A lone phenylalanine, set in a loop near the end of the chain, stands out in a site rich in charged and polar side chains. It belongs to an antitoxin from Microbacteriaceae, the target of this design run, and the rest of the site spans two helical stretches and that same loop. Every structure and binding effect described here is predicted by computation, and none is measured.

Target sequence: MSNNTQDEPVQDQNSTTENDKVAGILQQQEADLAGHDEAQVLAALRQRFADGGHEVADDVVAEHARRIAGMEPNRFSQE

The binder is an antibody Fv, starting from: VH: EVQLQESGPSLVKPSQTLSLTCSVTGDSISLHPWSWIRKFPGNKLEYMGYIQPSGGTVYHPSLKSRISITRDTSKNQYYLQLNSVTTEDTATYYCASELGSVWGAGTTVTVSS VL: DIVLTQSPATLSVTPGDSVSLSCRASQSVSDYLHWYQQKSHESPRLLIKYASELHSGIPSRFSGSGSGTDFTLSINSVETEDFGMYFCQQMKSNPYTFGGGTKLEIK

In silico complex, binder last:
């Protein structure tokens, strides 16, 4: 019985950790920029993904920016 | 290719808890928001809530006291729990991406004595 | 809650006709308005996102327009596979809400 030829996702610890970091960036941007101008949110997301070395497809980033810009501002997001 | 598949009971008795599973393949559930949506008899759709990439949840206010959306990222599954059901919760339940670009096939749940 | 009112409730047409379906929101949703098709015994299918953006894989005979409170889904030259239910949905404010739907049926 062999388990090394499967099309298993290349989602070992590194992939899971990367996904967690991307999700954390998204949550922080939701807290910081909810309801802000979409272009501002998009620029911030791009910069934070670039700073962390995360490769997120441009259309995915844009969709998140539109979502976050459409959210109700978070009154309790303080540092 | 992203695919979603609902699983769970088709019949639940009043006052019990409805529990459904959505299994996601083709993408990691931690990267996108994921939703539960239901369709009542008579073609009325209700957006029940969603779970965000961080694990945070947003619920329809009318359901907030009895709904729970959770996930297990290691199984790439997310879940609906709806407590204290009544016959008015009879519906087809869908899991979907938040924007609705991908939907499961739907599972019909009847709440009946 | 933001109420979405779709009209007409039913639209009877012959294949080849061009039609428009209306969705009116009780308050502005900006362009956070999406359109779905649902045929009998199928899951909903996203057609148009953000009022006017055609979703990948959707035929170009579908288009969307509008902003704020008044939105239109247009189908140029209806085909037999287009008959079914059409729903608009807003994602501006929780709870996200759907319209009551328009049934597109063969005349």
């Amino acid at each position: 019985m062999s388990n090394n030829t499967q099309d298993e996702p290349v989602q070992d610890q590194n992939s899971t950790t990367e996904n967690d970091k991307v999700a954390g960036i998204l949550q922080q941007q939701e807290a910081d920029l909810a309801g802000h101008d979409e272009a501002q949110v998009l620029a911030a997301l791009r910069q934070r993904f670039a700073d962390g070395g995360h490769e997120v497809a441009d259309d995915v980033v844009a969709e998140h920016a539109r979502r976050i810009a459409g959210m109700e501002p978070n009154r309790f997001s303080q540092e | 290719e992203v695919q979603l598949q609902e699983s769970g009971p088709s019949l639940v008795k009043p006052s019990q808890t409805l529990s459904l599973t959505c299994s996601v393949t083709g993408d990691s559930i931690s990267l996108h928001p994921w939703s539960w949506i239901r369709k009542f008899p008579g073609n009325k759709l209700e957006y029940m809530g969603y779970i965000q990439p961080s694990g945070g949840t947003v619920y329809h206010p009318s359901l907030k006291s009895r709904i729970s959306i959770t996930r297990d990222t290691s199984k790439n599954q997310y879940y609906l729990q709806l407590n204290s059901v009544t016959t008015e919760d009879t519906a087809t339940y869908y899991c979907a991406s938040e924007l609705g670009s991908v939907w499961g096939a739907g599972t019909t749940v009847t709440v009946s004595s | 809650d933001i109420v979405l009112t779709q009209s007409p409730a039913t639209l009877s047409v012959t294949p080849g006709d061009s039609v428009s379906l209306s969705c009116r929101a009780s308050q502005s949703v900006s362009d956070y308005l999406h359109w779905y098709q649902q045929k009998s015994h199928e899951s909903p299918r996203l057609l148009i996102k953000y009022a006017s953006e055609l979703h990948s894989g959707i035929p170009s005979r579908f288009s969307g327009s509008g902003s704020g409170t008044d939105f239109t889904l247009s189908i140029n030259s209806v085909e037999t596979e287009d008959f079914g239910m059409y729903f608009c949905q807003q994602m501006k404010s929780n709870p996200y809400t759907f319209g009551g739907g328009t049934k597109l049926e063969i005349k």

Binder residues carry H: for the heavy chain or L: for the light chain, and target residues have no prefix. Numbering runs sequentially along each chain and follows no antibody scheme. Each step edits the baseline, meaning the best design so far. The starting design has no reliable pose on the target.

## Step 1: H:L31 and H:S54

The H:L31->A/H:S54->Q variant is predicted to associate with the target less readily than the baseline. It trims a leucine in CDR-H1 to a methyl group and lengthens a polar side chain in CDR-H2. Neither design settles into a trustworthy pose, so contacts cannot explain the drop. The baseline stays.

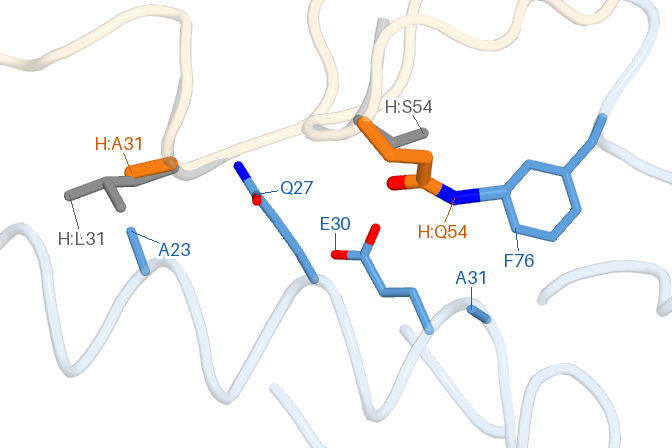
H:L31->A/H:S54->Q near A23, Q27, E30 and F76, with the old binder laid onto the new pose; old side chains are gray, new ones orange and target residues blue. Dashes in these pictures mark polar contacts in a single prediction; the text follows the consensus of the predictions, so the two can differ.

## Step 2: H:L99

Per the model, binding after H:L99->M moves neither up nor down to any real degree. This CDR-H3 edit trades a branched hydrophobic side chain for a flexible one of similar size. The pose remains uncertain, and leucine stays.

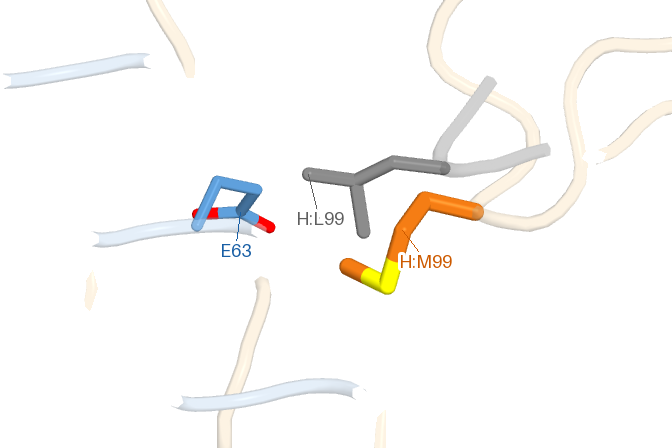
H:L99->M, shown with target E63.

## Step 3: H:L31 and H:S54

It seems that H:L31->F/H:S54->T, when placed in the baseline, is unfavorable to predicted binding. CDR-H1 receives an aromatic ring and CDR-H2 an extra methyl group. Without a dependable pose or a single-edit variant, we cannot assign the loss to either. Both are dropped.

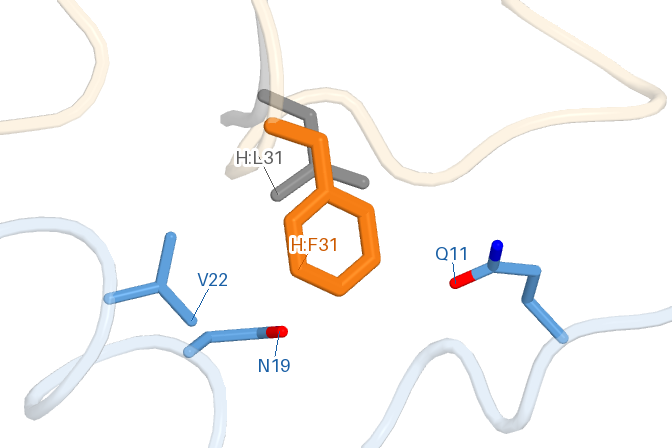
H:L31->F, shown with target Q11, N19 and V22.

## Step 4: H:S54 and H:E98

The H:S54->T/H:E98->F variant is expected to bind less readily than the baseline and is set aside. Threonine now accompanies the replacement of a CDR-H3 negative charge by a hydrophobic ring. It features in two losses, but never alone, and there are still no credible contacts to interpret.

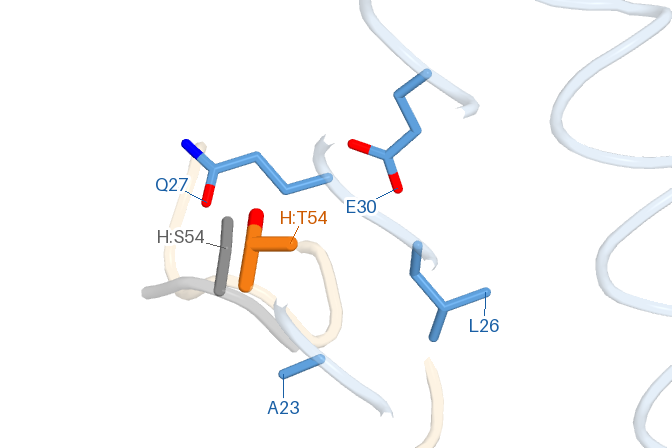
H:S54->T, shown with target A23, L26, Q27 and E30.

## Step 5: H:P53 and L:D31

Modelled binding after H:P53->F/L:D31->Y moves downward. Large rings replace a rigid CDR-H2 proline and a CDR-L1 aspartate. The added aromatic surface yields no well-defined pose, so the cause stays open and the baseline is unchanged.

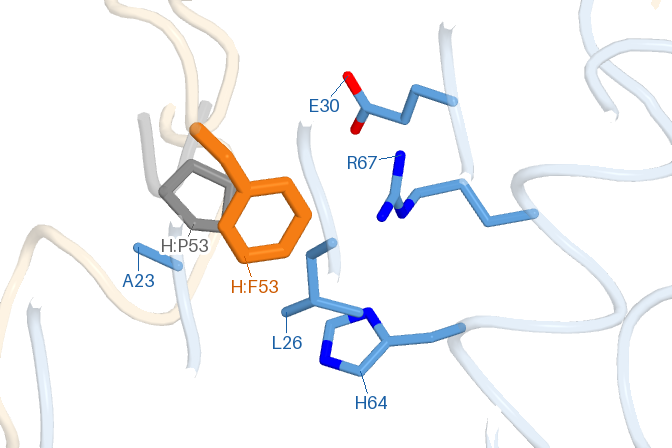
H:P53->F, shown with target A23, L26, E30, H64 and R67.

## Step 6: L:E53

L:E53->D seems inconsequential for predicted binding. The CDR-L2 side chain keeps its charge and loses one carbon of reach. With the pose unresolved, this says little about which length suits the target. Glutamate stays.

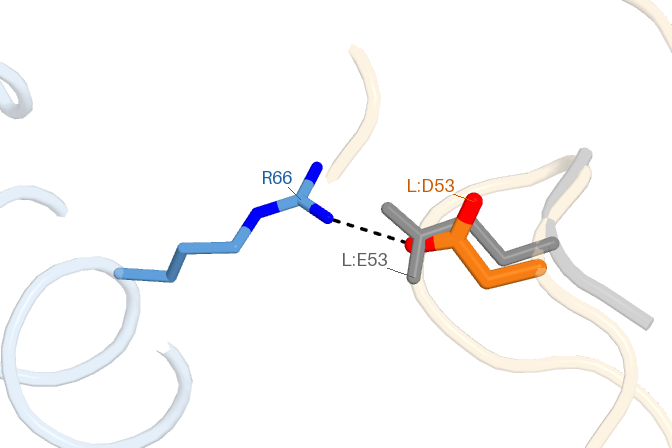
L:E53->D, shown with target R66.

## Step 7: H:S30 and H:Q52

The H:S30->I/H:Q52->G variant is predicted to associate more readily than the baseline, and it becomes the new baseline. Where there was no reliable pose, H:I30 in CDR-H1 now rests against N19, D20 and A23, about one turn of a target helix. The small side chain of A23 plausibly leaves room for a branched hydrophobic partner.

H:G52 in CDR-H2 makes no lasting contact, though removing a side chain could free space or let the loop bend. The edits arrive together, so the credit belongs to the pair.

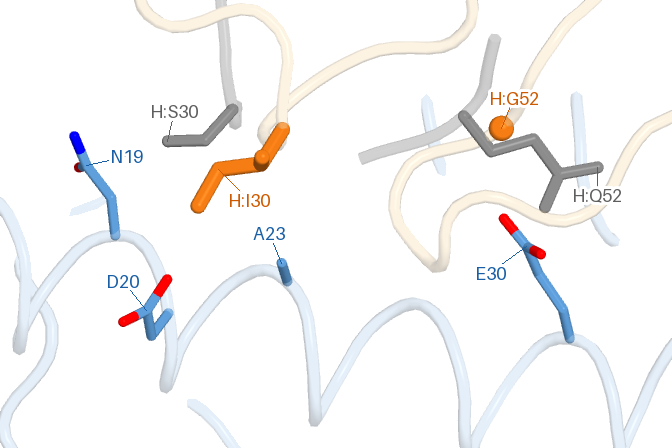
H:S30->I/H:Q52->G, shown with target N19, D20, A23 and E30.

## Step 8: H:Y50 and L:M91

Per the model, binding after H:Y50->P/L:M91->H moves sharply upward, and both edits are carried forward. In CDR-H2, the tyrosine only grazed F76, the loop phenylalanine, whereas H:P50 sits against it. Proline's compact, nonpolar ring is a good partner for an aromatic face. In CDR-L3, histidine brushes G70 just as methionine did.

The surrounding interface also shifts. H:L31 gains contact with A23, H:H32 with H64, and H:P33 with F76. Meanwhile H:P53 leaves L26, H:E98 leaves R67, and L:Y32 loses a hydrogen bond to the R66 backbone. This suggests that the binder reseats itself, although neither edit is isolated as the cause.

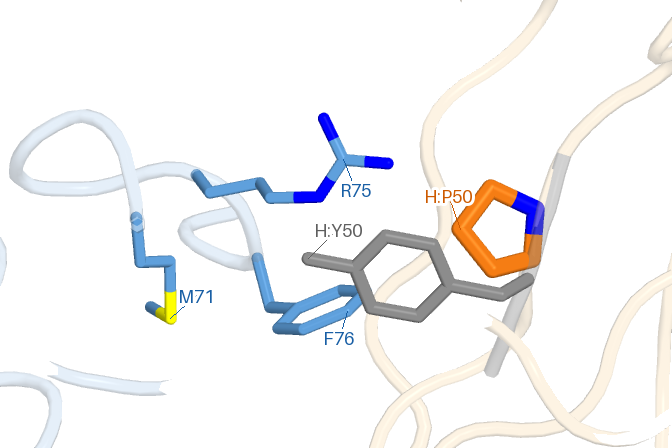
H:Y50->P, shown with target M71, R75 and F76.

## Step 9: H:P53

It seems that H:P53->L is favorable to predicted binding, and it joins the baseline. The CDR-H2 proline only skimmed Q27 and E30, while leucine lies against L26 and Q27. Its longer reach probably covers the hydrophobic L26, enough to outweigh the contacts lost between H:P33 and F76 and between H:S54 and Q27. Since this is a single edit, the gain is its own.

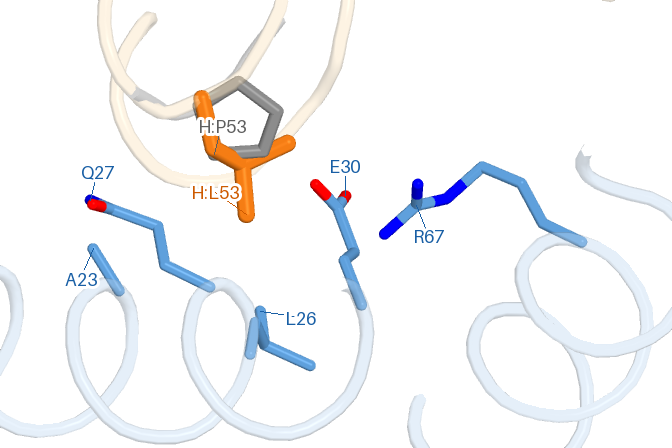
H:P53->L, shown with target A23, L26, Q27, E30 and R67.

## Step 10: H:I30 and H:P50

The H:I30->S/H:P50->Y variant, which restores two starting residues, is predicted to bind less readily than the baseline and is not kept. Serine gives up the snug fit against N19, D20 and A23, only grazing N19 and A23. Tyrosine keeps the F76 contact and adds packing and a hydrogen bond with R75, while the H:L53 backbone gains a hydrogen bond to Q27.

However, H:H32 loses H64 and L:Y96 no longer lies against R75. The new hydrogen bonds apparently do not repay the lost packing.

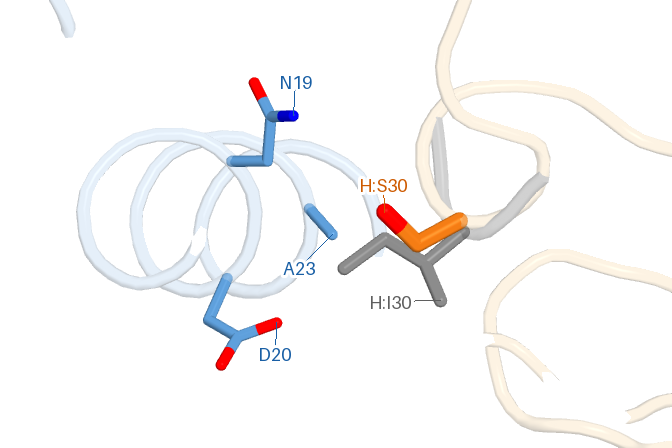
H:I30->S, shown with target N19, D20 and A23.

## Step 11: L:Y32

Computed binding after L:Y32->W moves downward, so tyrosine stays. In CDR-L1, tyrosine lies against G70, where the lack of a side chain lets a ring approach the helix closely. Tryptophan keeps that contact and spreads onto R66 and R67. The contacts do not explain the loss, a useful reminder that touching more of the target need not help.

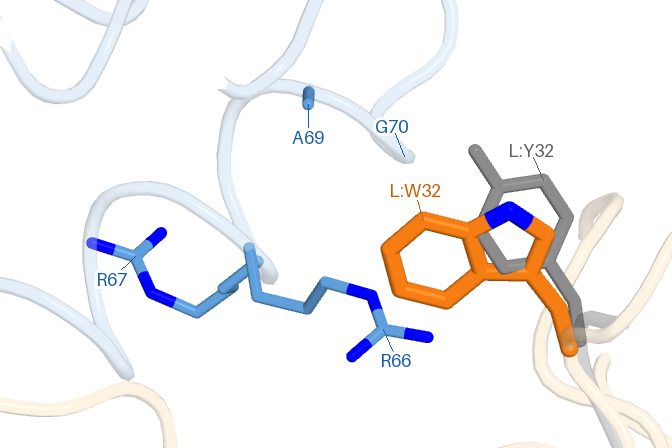
L:Y32->W, shown with target R66, R67, A69 and G70.

## Step 12: H:T57 and L:Y50

H:T57->L/L:Y50->Q seems strongly unfavorable to predicted binding and is discarded. In CDR-H2, threonine brushed F76 and Q78, and leucine is equally peripheral beside F76 and S77. In CDR-L2, glutamine still meets R66, but has no aromatic face to offer the arginine. H:H32 also loses H64, as in step 10. Either change might contribute, though the contacts hardly account for so large a fall.

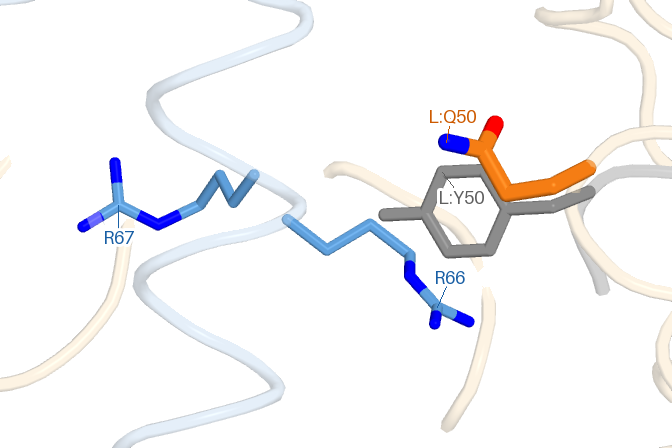
L:Y50->Q, shown with target R66 and R67.

## Step 13: H:Y59

The H:Y59->Q variant is expected to associate about as readily as the baseline, which stays. Neither side chain at this CDR-H2 position holds a steady target contact, which probably explains the tolerance. Elsewhere, H:Y47 gains a hydrogen bond to R75 and H:P50 settles against the same arginine, without a clear benefit.

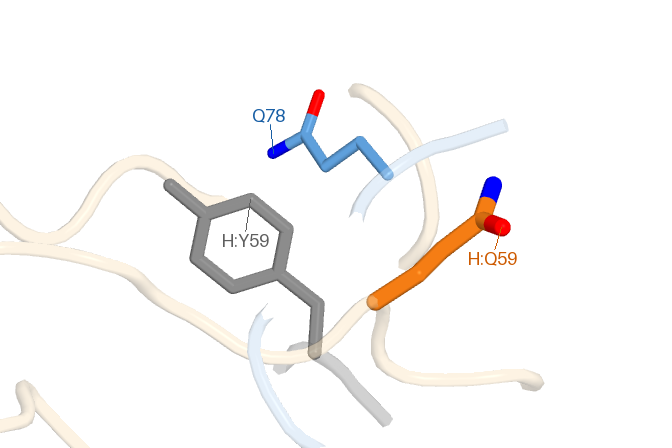
H:Y59->Q, shown with target Q78.

## Step 14: H:L31

Per the model, binding after H:L31->W moves downward, and leucine is retained. Leucine nestles against N19, V22 and A23 while its backbone hydrogen-bonds to H64. Tryptophan keeps all of this except A23 and adds a hydrogen bond to the N19 backbone; H:L53 also picks up E30.

The likely lesson is that this spot favors leucine's size and shape. The losses with alanine and phenylalanine agree, although both came with a second edit and no reliable pose.

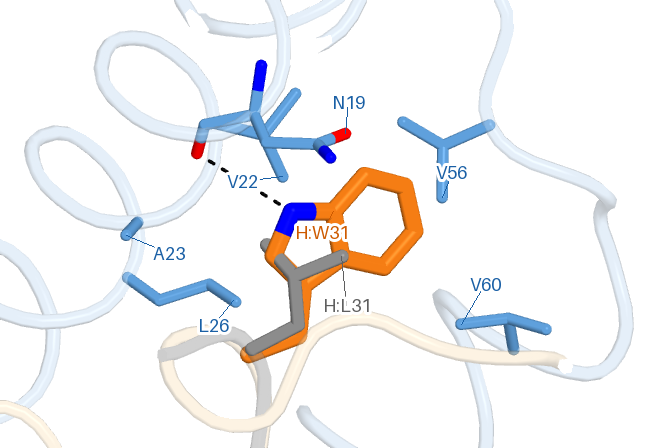
H:L31->W, shown with target N19, V22, A23, L26, V56 and V60.

## Step 15: L:D31 and L:Y50

It seems that L:D31->Y/L:Y50->F is unfavorable to predicted binding, so neither edit is kept. L:D31 formed a salt bridge with R66, whereas tyrosine finds no stable partner. L:F50 still lies against R66 despite lacking the hydroxyl, and L:N94 gains a hydrogen bond to E72. The broken salt bridge is the likeliest cost, but the pairing prevents a firm assignment.

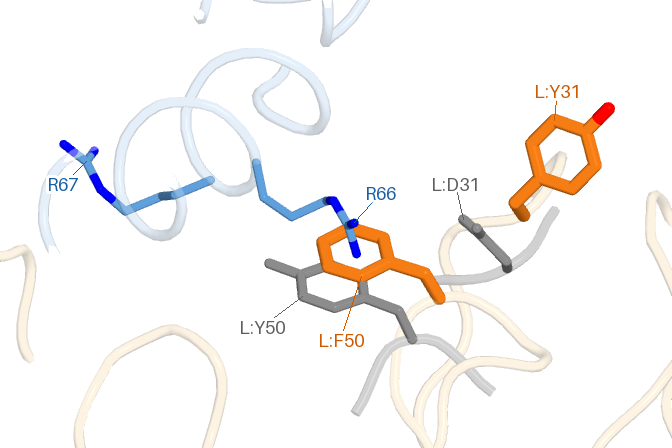
L:D31->Y/L:Y50->F, shown with target R66 and R67.

## Step 16: H:L99 and L:Y32

The H:L99->V/L:Y32->R variant is predicted to bind about as readily as the baseline and does not replace it. Leucine lay against R67, while the shorter valine only brushes E63. Arginine gives up the tyrosine's G70 contact and brings a positive charge close to R66. Both changes look costly. A new hydrogen bond from L:Y50 to E63 may compensate, but the contacts do not fully explain the tie.

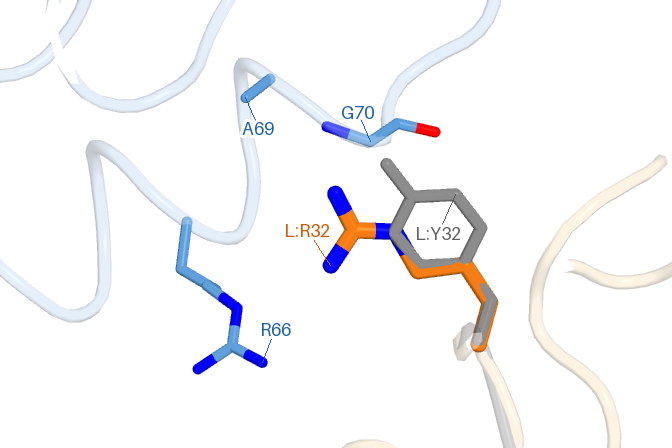
L:Y32->R, shown with target R66, A69 and G70.

## Step 17: H:S54

Modelled binding after H:S54->N stays essentially level, and serine remains. Serine lightly touches Q27, and asparagine does the same while also skimming F76. This CDR-H2 position appears to lie at the rim, where exchanging these small polar groups matters little.

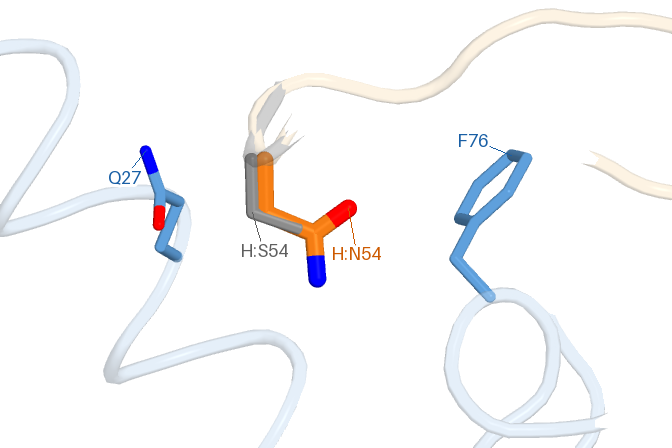
H:S54->N, shown with target Q27 and F76.

## Step 18: H:I30 and H:L53

H:I30->S/H:L53->P, when placed in the baseline, seems strongly unfavorable to predicted binding and is dropped. Serine again only grazes N19 and A23, and proline leaves L26 and Q27 for E30. H:P33 regains F76 and H:S54 regains Q27, evidently too little to compensate. Step 9 already showed leucine's advantage over proline, and the larger change here suggests that H:I30 contributes as well.

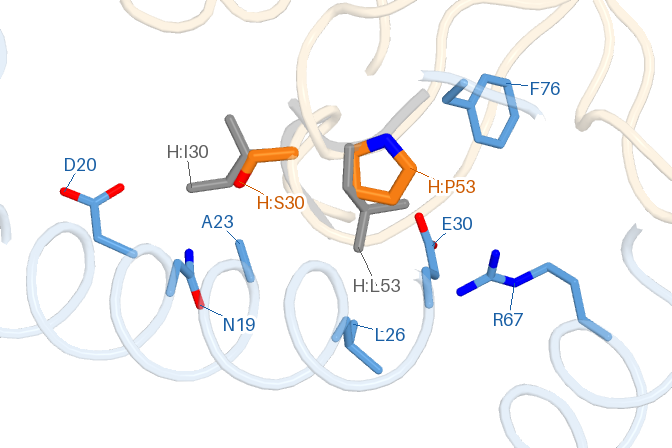
H:I30->S/H:L53->P, shown with target N19, D20, A23, L26, E30, R67 and F76.

## What the target wants

The best design overall is the baseline set in step 9, carrying H:S30->I/H:Y50->P/H:Q52->G/H:P53->L/L:M91->H. It is predicted to bind far better than the start, with a confidently modelled interface.

Final sequence: VH: EVQLQESGPSLVKPSQTLSLTCSVTGDSIILHPWSWIRKFPGNKLEYMGPIGLSGGTVYHPSLKSRISITRDTSKNQYYLQLNSVTTEDTATYYCASELGSVWGAGTTVTVSS VL: DIVLTQSPATLSVTPGDSVSLSCRASQSVSDYLHWYQQKSHESPRLLIKYASELHSGIPSRFSGSGSGTDFTLSINSVETEDFGMYFCQQHKSNPYTFGGGTKLEIK

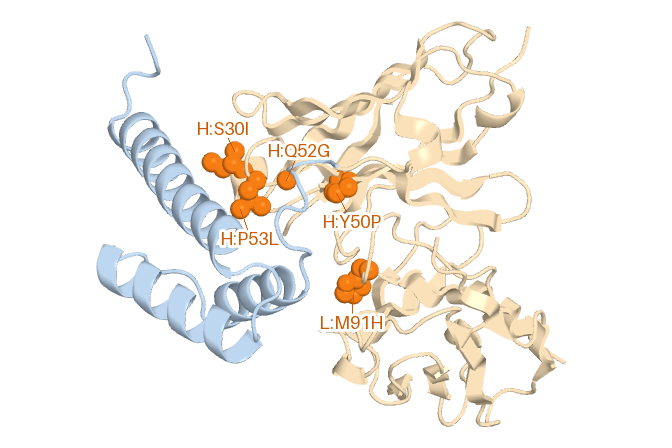
The whole final complex, with the target pale blue, the binder pale orange and side chains that differ from the start as orange spheres.

Along the helix from N19 to Q27, the predictions favor medium-sized aliphatic side chains: H:I30 against N19, D20 and A23, H:L31 against N19, V22 and A23, and H:L53 against L26 and Q27. At F76 they favor compact nonpolar partners, H:P50 and H:V58, with the proline's benefit seen only in paired edits.

The target's arginines are met by acids and packing surfaces. R66 forms salt bridges with L:D31 and L:E53 and lies against L:Y50. R75 forms a salt bridge with H:E98, hydrogen-bonds to L:Y96, and rests against that tyrosine and H:V58. R67 meets H:P33 and H:L99. Nearby, L:Y32 covers G70, while H:H32 and the H:L31 backbone hold H64. Several of these roles rest on the modelled structure alone.

The predictions argue against tryptophan in place of H:L31 or L:Y32, and against returning H:L53 to proline. Less directly, they discourage shrinking H:I30, removing the charge of L:D31, or pairing leucine at H:T57 with glutamine at L:Y50. H:S54 and H:Y59 tolerate asparagine and glutamine, respectively. Overall, they favor well-fitted aliphatic packing and acids beside the arginines over added bulk or extra hydrogen bonds.